# Reading an Interface: A Minibinder Meets a DUF6988 Family Protein

The target is a DUF6988 family protein from Betaproteobacteria; the sequence shown may be one domain of it.

Target sequence: MTYDEALAVARRDAHALAERLLGQQLKSDRRSRVALSCFAIAQQHHSSIIVLLSHPSPLQASAFALLRPLAEAIFRGLWVAHCASEEKAENLHTGAKKQIDMATIVRELIEAGGKAGDHPDFYRRVWPHLSAFTHSYEASLDPWLQGQDVEANFEDGDLMSLLKRTHLMCQCIEAGVLSMRADPSET

The site is mostly helical. Its greasy middle includes the target's F75, L78, L109, F122, L168, M169 and C172. Around it lie charged residues, many of them basic: R125, K164, R165 and R181, with acidic E174 and D158 among them.

The binder is a 69-residue minibinder with three helices.

Starting design: MSERQREVVERFLRELEEYTDDPEIRELYEEARRLAEEPSPESAIKIILIYLFAFFEIDYKDLERRRRR

The predicted pose of the binder on its target:
Amino acid sequence: MTYDEALAVARRDAHALAERLLGQQLKSDRRSRVALSCFAIAQQHHSSIIVLLSHPSPLQASAFALLRPLAEAIFRGLWVAHCASEEKAENLHTGAKKQIDMATIVRELIEAGGKAGDHPDFYRRVWPHLSAFTHSYEASLDPWLQGQDVEANFEDGDLMSLLKRTHLMCQCIEAGVLSMRADPSET
Amino acid sequence: MSERQREVVERFLRELEEYTDDPEIRELYEEARRLAEEPSPESAIKIILIYLFAFFEIDYKDLERRRRR
């Protein structure tokens, strides 16, 4: 599969996601509305990556820059939906306190994961990798800020990797939104 | 679990299966598959977490092999 073919698939997947989510009957309590807002922000970042890559003069560095905000929005959504107290969820929405850092959000998600969080190597291996992941894409953007050597030469392998990660995030957005479905009317 | 939610979970499992030559990913895959056999709101969330964490580890290993500068 070529990069152009993979990008065409990613565009179709983004449209299909939007159509599937429009048909959902979702929880409307305050916590759920905050979580769904996080997933809506994530969906916007996902669509933006596809738009930036599809631009006639592709804006690849900007597309890579959105991967971290996309992942963080998904984590916040999951954390609000499943970990945060109602007060903490309200504080995130209003900005009444300092923004809870991503490391704390991820730690609480791991703890809420049950057996996944109890896996003997999961916390020790995954936690440092997740922290590095949230900062590594930011560092990848800095080469053009650190000097005159602007390396906007993204290879097809890098772009294919971005599309893979974007696909994974797209799936997580759908799963997150589906976890917020209203219960009684579905059956 | 709705039919659509089940379809998403099965896609997650298929994608994770591609990396099960790594024993760490295989353990996560097997736990996610077990959770999928007993569907509940809680098991669905744990499957999402497994999926995210497994692919962050895979992605981090790929990033480590690449030079950043």
């Amino acid at each position: 599969m070529t990069y152009d073919e993979a990008l065409a698939v990613a565009r179709r997947d983004a449209h299909a996601l939007a159509e599937r989510l429009l048909g959902q009957q979702l929880k409307s309590d305050r916590r759920s509305r905050v979580a769904l807002s996080c997933f809506a922000i994530a969906q916007q970042h996902h669509s933006s990556i596809i738009v930036l890559l599809s631009h006639p003069s592709p804006l690849q560095a900007s597309a890579f820059a959105l991967l971290r905000p996309l992942a963080e929005a998904i984590f916040r959504g999951l954390w609000v939906a499943h970990c945060a107290s109602e007060e903490k969820a309200e504080n995130l929405h209003t900005g009444a306190k300092k923004q809870i850092d991503m490391a704390t959000i991820v730690r609480e998600l791991i703890e809420a994961g049950g057996k996944a969080g109890d896996h003997p190597d999961f916390y020790r291996r995954v936690w440092p990798h997740l922290s590095a992941f949230t900062h590594s894409y930011e560092a990848s953007l800095d080469p053009w800020l650190q000097g005159q050597d602007v390396e906007a030469n993204f290879e097809d392998g890098d772009l294919m990797s971005l599309l893979k990660r974007t696909h994974l995030m797209c799936q997580c957005i759908e799963a997150g939104v589906l976890s917020m479905r209203a219960d009684p009317s579905e059956t | 679990m709705s039919e659509r939610q089940r379809e998403v979970v099965e896609r997650f499992l298929r994608e994770l299966e591609e990396y099960t030559d790594d024993p760490e990913i295989r353990e996560l895959y097997e736990e996610a598959r077990r959770l999928a056999e007993e569907p509940s709101p809680e098991s669905a969330i744990k499957i999402i977490l497994i999926y995210l964490f497994a692919f962050f580890e895979i992605d981090y290993k790929d990033l480590e092999r690449r030079r950043r500068r």

Every structure and every ranking here is the output of a prediction model; no laboratory test stands behind any of it. The starting design is the first template. Each candidate is compared with the current template, and replaces it only by ranking higher.

## 1. S2K

Q: Position 2 lies in the loop before helix 1. What happens when its small polar serine becomes a lysine?

A: The candidate ranks level with the template, which stays. S2 hydrogen-bonds to the target's R181, while K2 hardly meets it, perhaps because two positive charges repel. The binder's M1 now contacts R181 instead, which may offset the loss.

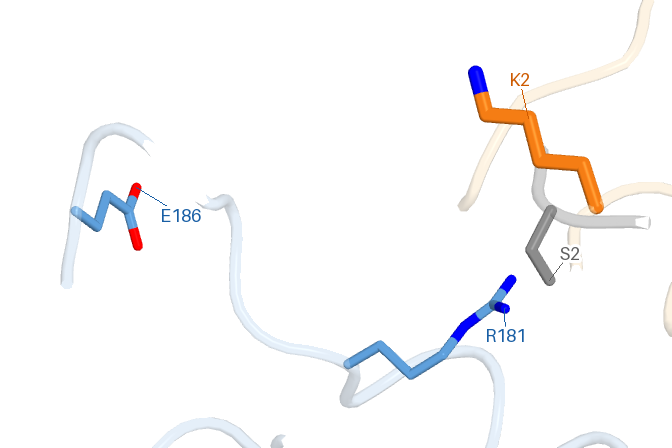
The S2K mutation near the target's R181 and E186, with the old side chain in gray, the new one in orange and the target's residues in blue. Here and below, any dashes link polar atoms that lie close in one sampled model; the discussion ignores those that don't recur across predictions.

## 2. L52F

Q: L52 is on helix 3, facing the greasy middle. Does a larger, aromatic side chain help there?

A: The candidate ranks lower, and the template stays. Both L52 and F52 pack against the target's F75, M169 and C172, so the mutation buys no new partner. The extra bulk may simply fit less well.

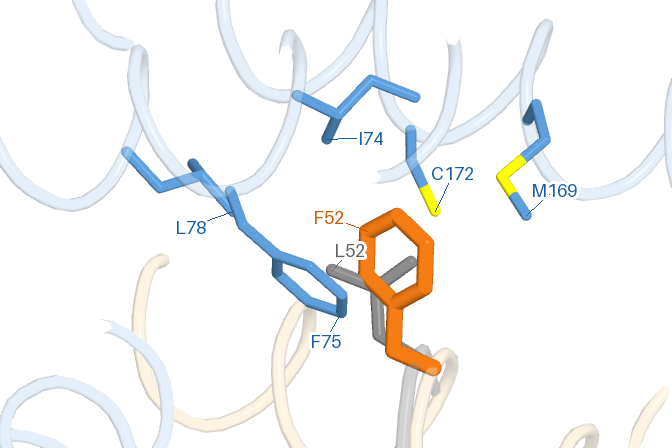
The L52F mutation beside the target's I74, F75, L78, M169 and C172.

## 3. R4K, V8R, R11N

Q: Three mutations fall along helix 1. Can this helix take a new pattern of charge and polarity?

A: No: the candidate ranks lower and is dropped. In the template, R4 packs on the target's R20 and L178, V8 on E174 and R11 on Q171. The new side chains are not placed reliably enough to read their contacts, so neither the cause nor the culprit among the three can be named.

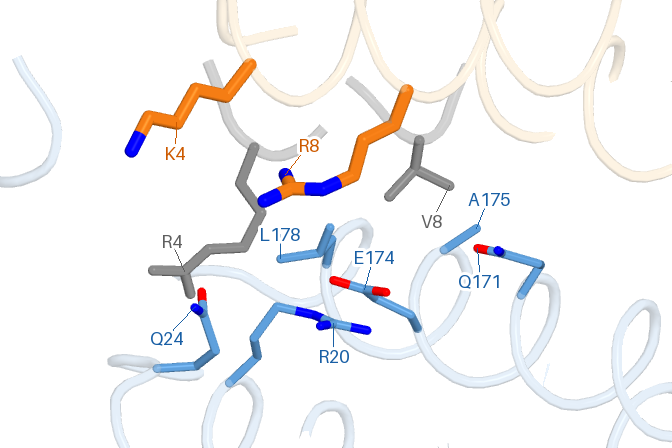
The V8R and R4K mutations, laid onto the earlier pose, near the target's R20, Q24, Q171, E174, A175 and L178.

## 4. Y51L

Q: Y51 sits mid-helix 3. Is leucine, greasy but not aromatic, a fair substitute?

A: The candidate ranks lower, so Y51 stays. Y51 packs on the target's L168, Q171 and C172; L51 has no trustworthy placement. One inference is that an aromatic ring matters here, and this single mutation removes it.

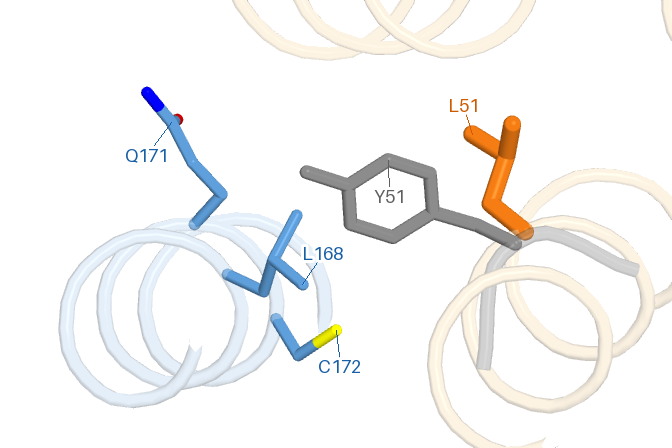
The Y51L mutation, laid onto the earlier pose, near the target's L168, Q171 and C172.

## 5. L49D, I58W, L63Y

Q: All three mutations are on helix 3. One brings in a negative charge, and two bring in aromatic rings. How does the set fare?

A: It ranks lower, and the template holds. L49 packs on the target's L109, I58 has no lasting contact and L63 only grazes F133, S136 and Y137. The new placements are uncertain. A charged D49 beside greasy L109 is a plausible problem, but the trio is not separated.

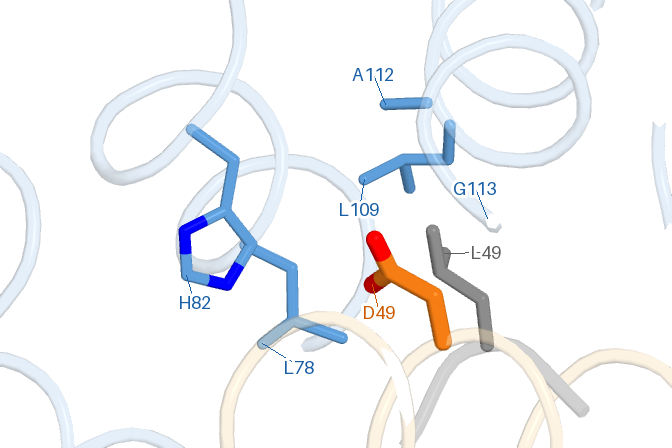
The L49D mutation near the target's L78, H82, L109, A112 and G113.

## 6. I45K

Q: I45 is near the start of helix 3. What if this greasy residue becomes a long, charged one?

A: The candidate ranks higher and becomes the template. Like I45, K45 packs on the target's H82. The binder's L49 also gains packing on A112 and G113, though E24 loses its salt bridge with R125. Perhaps lysine's long chain keeps the contact while its charge stays in water.

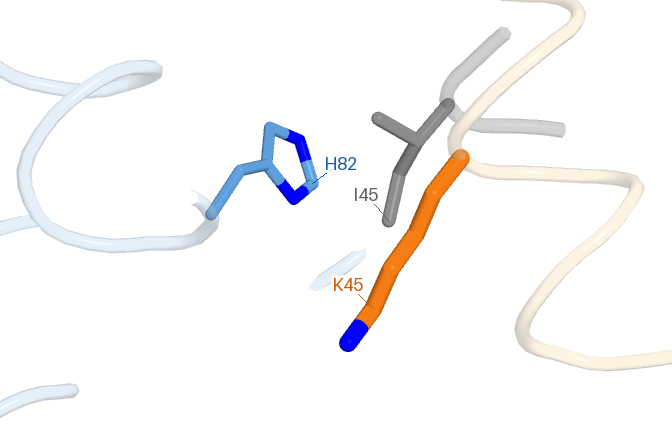
The I45K mutation beside the target's H82.

## 7. R34Y, R66E

Q: R34 is on helix 2 and R66 near the end of helix 3. Does the binder gain by giving up both positive charges?

A: It ranks lower, and the template stays. R34 only brushes the target's K115 and R66 has no steady partner; the replacements have none either. The contacts therefore don't explain the drop, and the pair is not split.

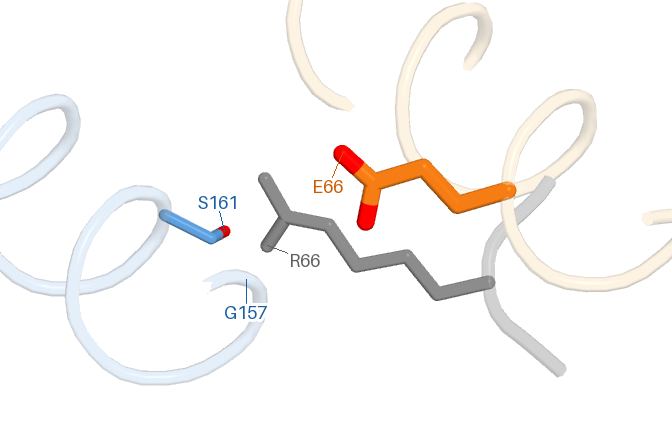
The R66E mutation near the target's G157 and S161.

## 8. Y51F, F55V

Q: Helix 3 changes twice: position 51 loses a hydroxyl but keeps its ring, and position 55 trades a ring for a small greasy side chain. Is that a good exchange?

A: The pair ranks higher and becomes the template. F51 keeps packing on the target's C172 but not on L168 or Q171, while V55 still packs on L168. Nearby, the binder's L52 gains L78 and F53 gains F75. A less bulky V55 may let its neighbors settle closer, though neither mutation is tested alone.

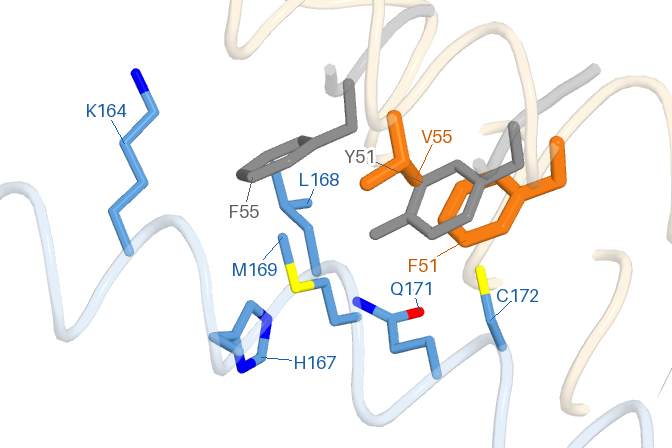
The Y51F and F55V mutations near the target's K164, H167, L168, M169, Q171 and C172.

## 9. V8L, L52A, F53L

Q: Helix 1 gains a little bulk while helix 3 loses some at two positions. Does the balance hold?

A: It does not; the candidate ranks lower. L8 matches V8, packing on the target's E174 and A175. A52, however, loses F75 and only skims L78 and C172, and L53 gives up F75 and L109. Less greasy surface in the middle is a likely cause, shared among the mutations.

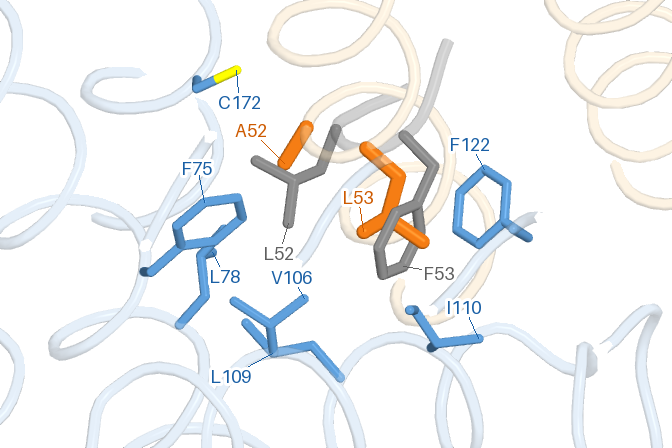
The F53L and L52A mutations near the target's F75, L78, V106, L109, I110, F122 and C172.

## 10. E31L

Q: E31 is on helix 2, toward the target's K115. Would a greasy residue do better than an acid?

A: The candidate ranks lower, so E31 remains. E31 has no steady contact in this template, and L31 merely grazes K115. Losing a negative charge near a positive one may cost something. The binder's E15 also loses its hydrogen bond to Q171.

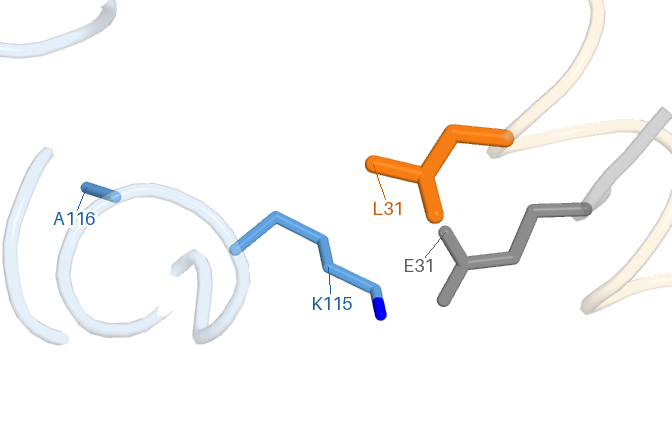
The E31L mutation near the target's K115 and A116.

## 11. F53L, F56A

Q: Two phenylalanines of helix 3 shrink together. Can the interface spare them?

A: Not as a pair: the candidate ranks lower. L53 keeps the target's F122 but loses F75, L109 and I110. F56 packs on six residues, among them F75 and M169; A56 meets only F133. The binder's pose also shifts, plausibly because so much greasy surface goes at once.

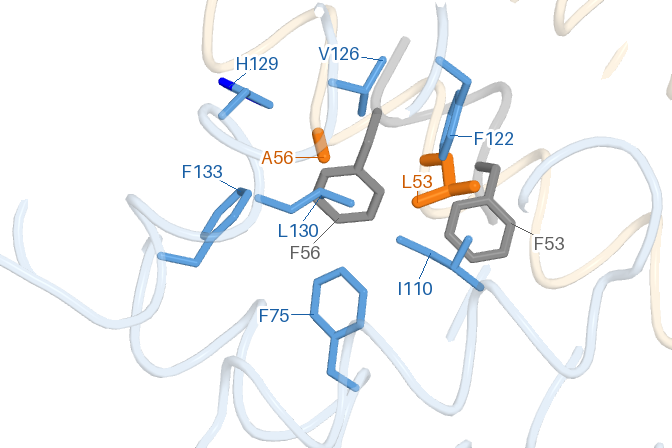
The F53L and F56A mutations near the target's F75, I110, F122, V126, H129, L130 and F133.

## 12. K45L

Q: Position 45 turns greasy again, now as leucine. Does it matter?

A: It does: the candidate ranks lower, and K45 stays. L45 packs on the target's H82 and adds L109 and A112, yet the pose shifts and the binder's L49 loses L78. More contact is not more predicted affinity here; lysine's charge may suit this position better.

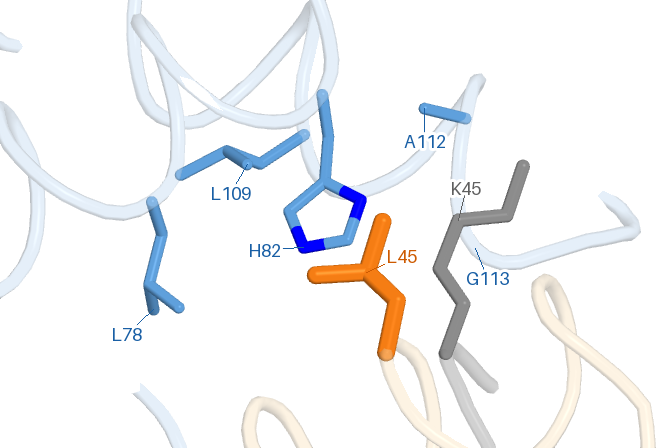
The K45L mutation near the target's L78, H82, L109, A112 and G113.

## 13. R4E, K46A, F56L

Q: Helix 1 reverses a charge, while helix 3 loses a charge and trims a ring. What is the combined effect?

A: The candidate ranks far lower. E4 still packs on the target's L178 and even gains a salt bridge with R181. K46 had little contact to lose. L56 keeps F75 but drops A71, F122, V126, L130 and M169, and the pose shifts. That lost packing may weigh most, but nothing isolates it.

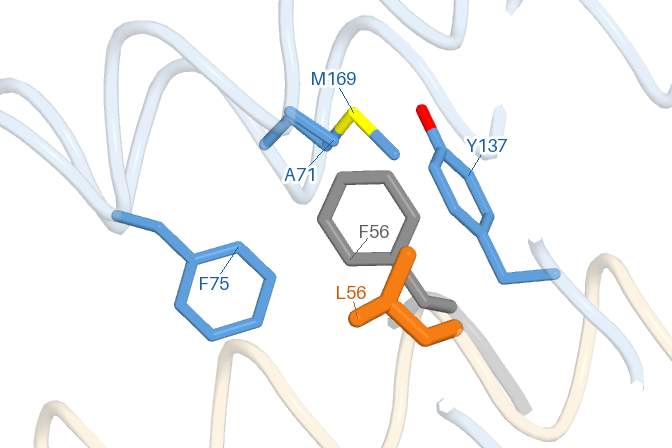
The F56L mutation near the target's A71, F75, Y137 and M169, with the old binder laid onto the new pose.

## 14. A44F, F56A, L63E

Q: Along helix 3, one position gains a ring, one loses a ring and one gains a negative charge. Which way does the trio go?

A: It ranks higher and becomes the template. A44 has no steady contact, whereas F44 packs on the target's A175, L178 and S179. E63 keeps L63's packing on H129 and adds a salt bridge with R165. A56 loses nearly everything F56 touched. The new ring contact and charge pairing may outweigh that loss, but credit belongs to the set.

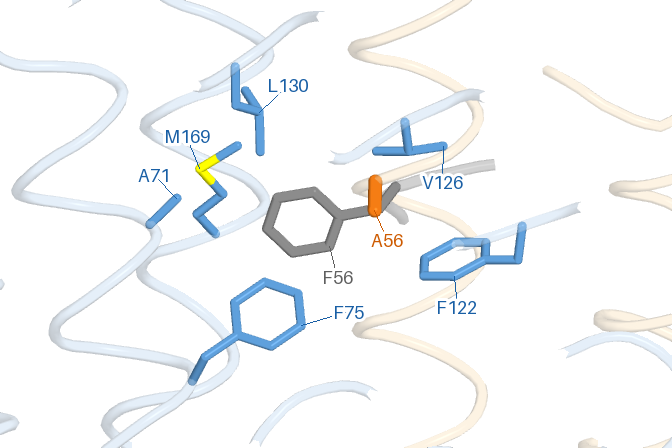
The F56A mutation near the target's A71, F75, F122, V126, L130 and M169.

## 15. S2L, F44Q, Y60N

Q: The loop turns greasy, while two aromatic residues of helix 3 become polar. Can the template absorb this?

A: It cannot; the candidate ranks far lower. Q44 loses all of F44's contacts with A175, L178 and S179 on the target. N60 still packs on H129, and L2 finds no steady partner. Swapping a greasy ring for a polar side chain at 44 is a likely contributor, not a proven one.

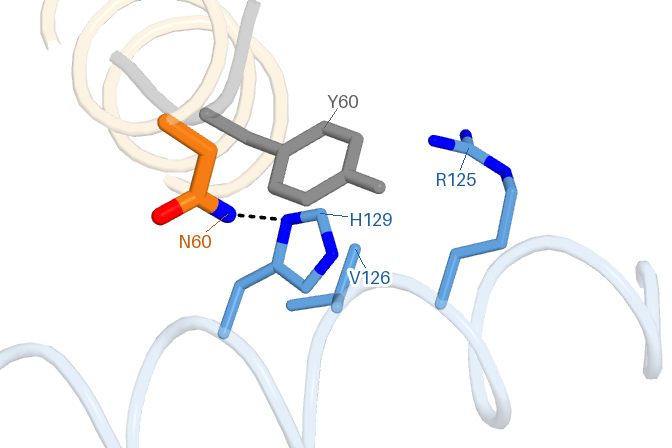
The Y60N mutation near the target's R125, V126 and H129.

## 16. V55Y

Q: V55 is small. Would a tyrosine, with more to reach with, improve this part of helix 3?

A: The candidate ranks far lower, and V55 stays. Y55 keeps the target's L168 and M169 and adds F133 and R165. Elsewhere the binder's E15 loses its salt bridge with K164, and L52 loses C172. The larger side chain may crowd its neighbors.

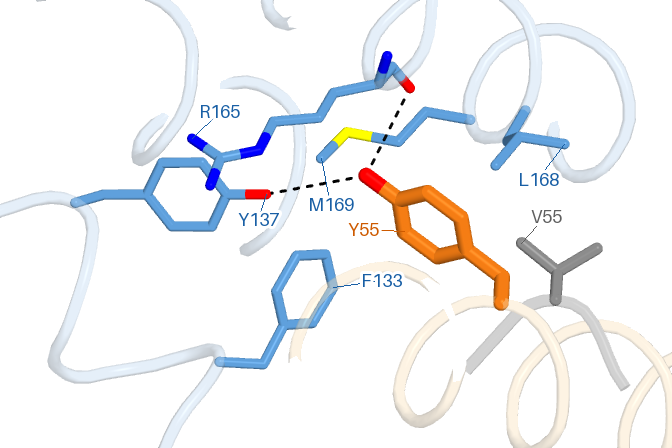
The V55Y mutation near the target's F133, Y137, R165, L168 and M169.

## The design that stands

The best design is the candidate carrying I45K, Y51F, F55V, A44F, F56A and L63E together. It ranks far higher than the starting design, by prediction only.

Final design: MSERQREVVERFLRELEEYTDDPEIRELYEEARRLAEEPSPESFKKIILIFLFAVAEIDYKDEERRRRR

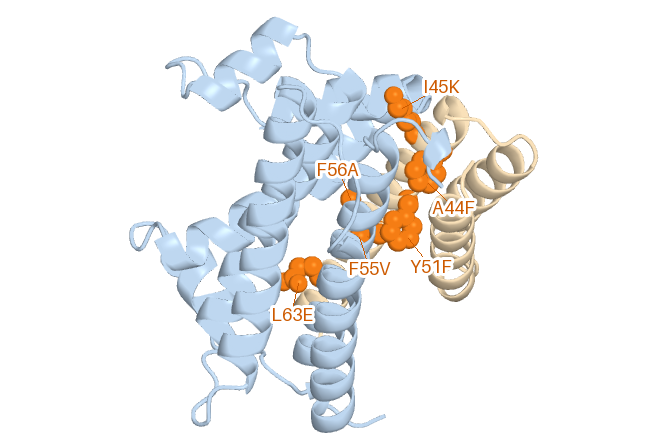
The whole final complex, with the target in pale blue, the binder in pale orange and the side chains that differ from the start as orange spheres.

## What this target wants from a binder

The predictions favor a greasy helix 3 against the target's central helices. Position 52 does best as leucine: phenylalanine alone ranks lower, as does a set containing alanine. Position 53 is best left as phenylalanine, since both sets with leucine there rank lower. Position 51 seems to want a ring, and position 55 something small.

Position 45 gives the clearest lesson: lysine beats both isoleucine and leucine, each tested alone. At 44, phenylalanine looks useful against A175 and L178, though it was only tried in company. Position 56 stays open, because alanine appears in both a lower-ranking and a higher-ranking set.

Around the edge, acids suit the target's basic residues: in the final model, E15 and E18 pair with K164, E24 with R125, and D59 and E63 with R165. Keeping E31 is also favored. What to avoid is extra bulk at 52 or 55, wholesale trimming of the greasy middle, and judging a mutation by its number of contacts alone.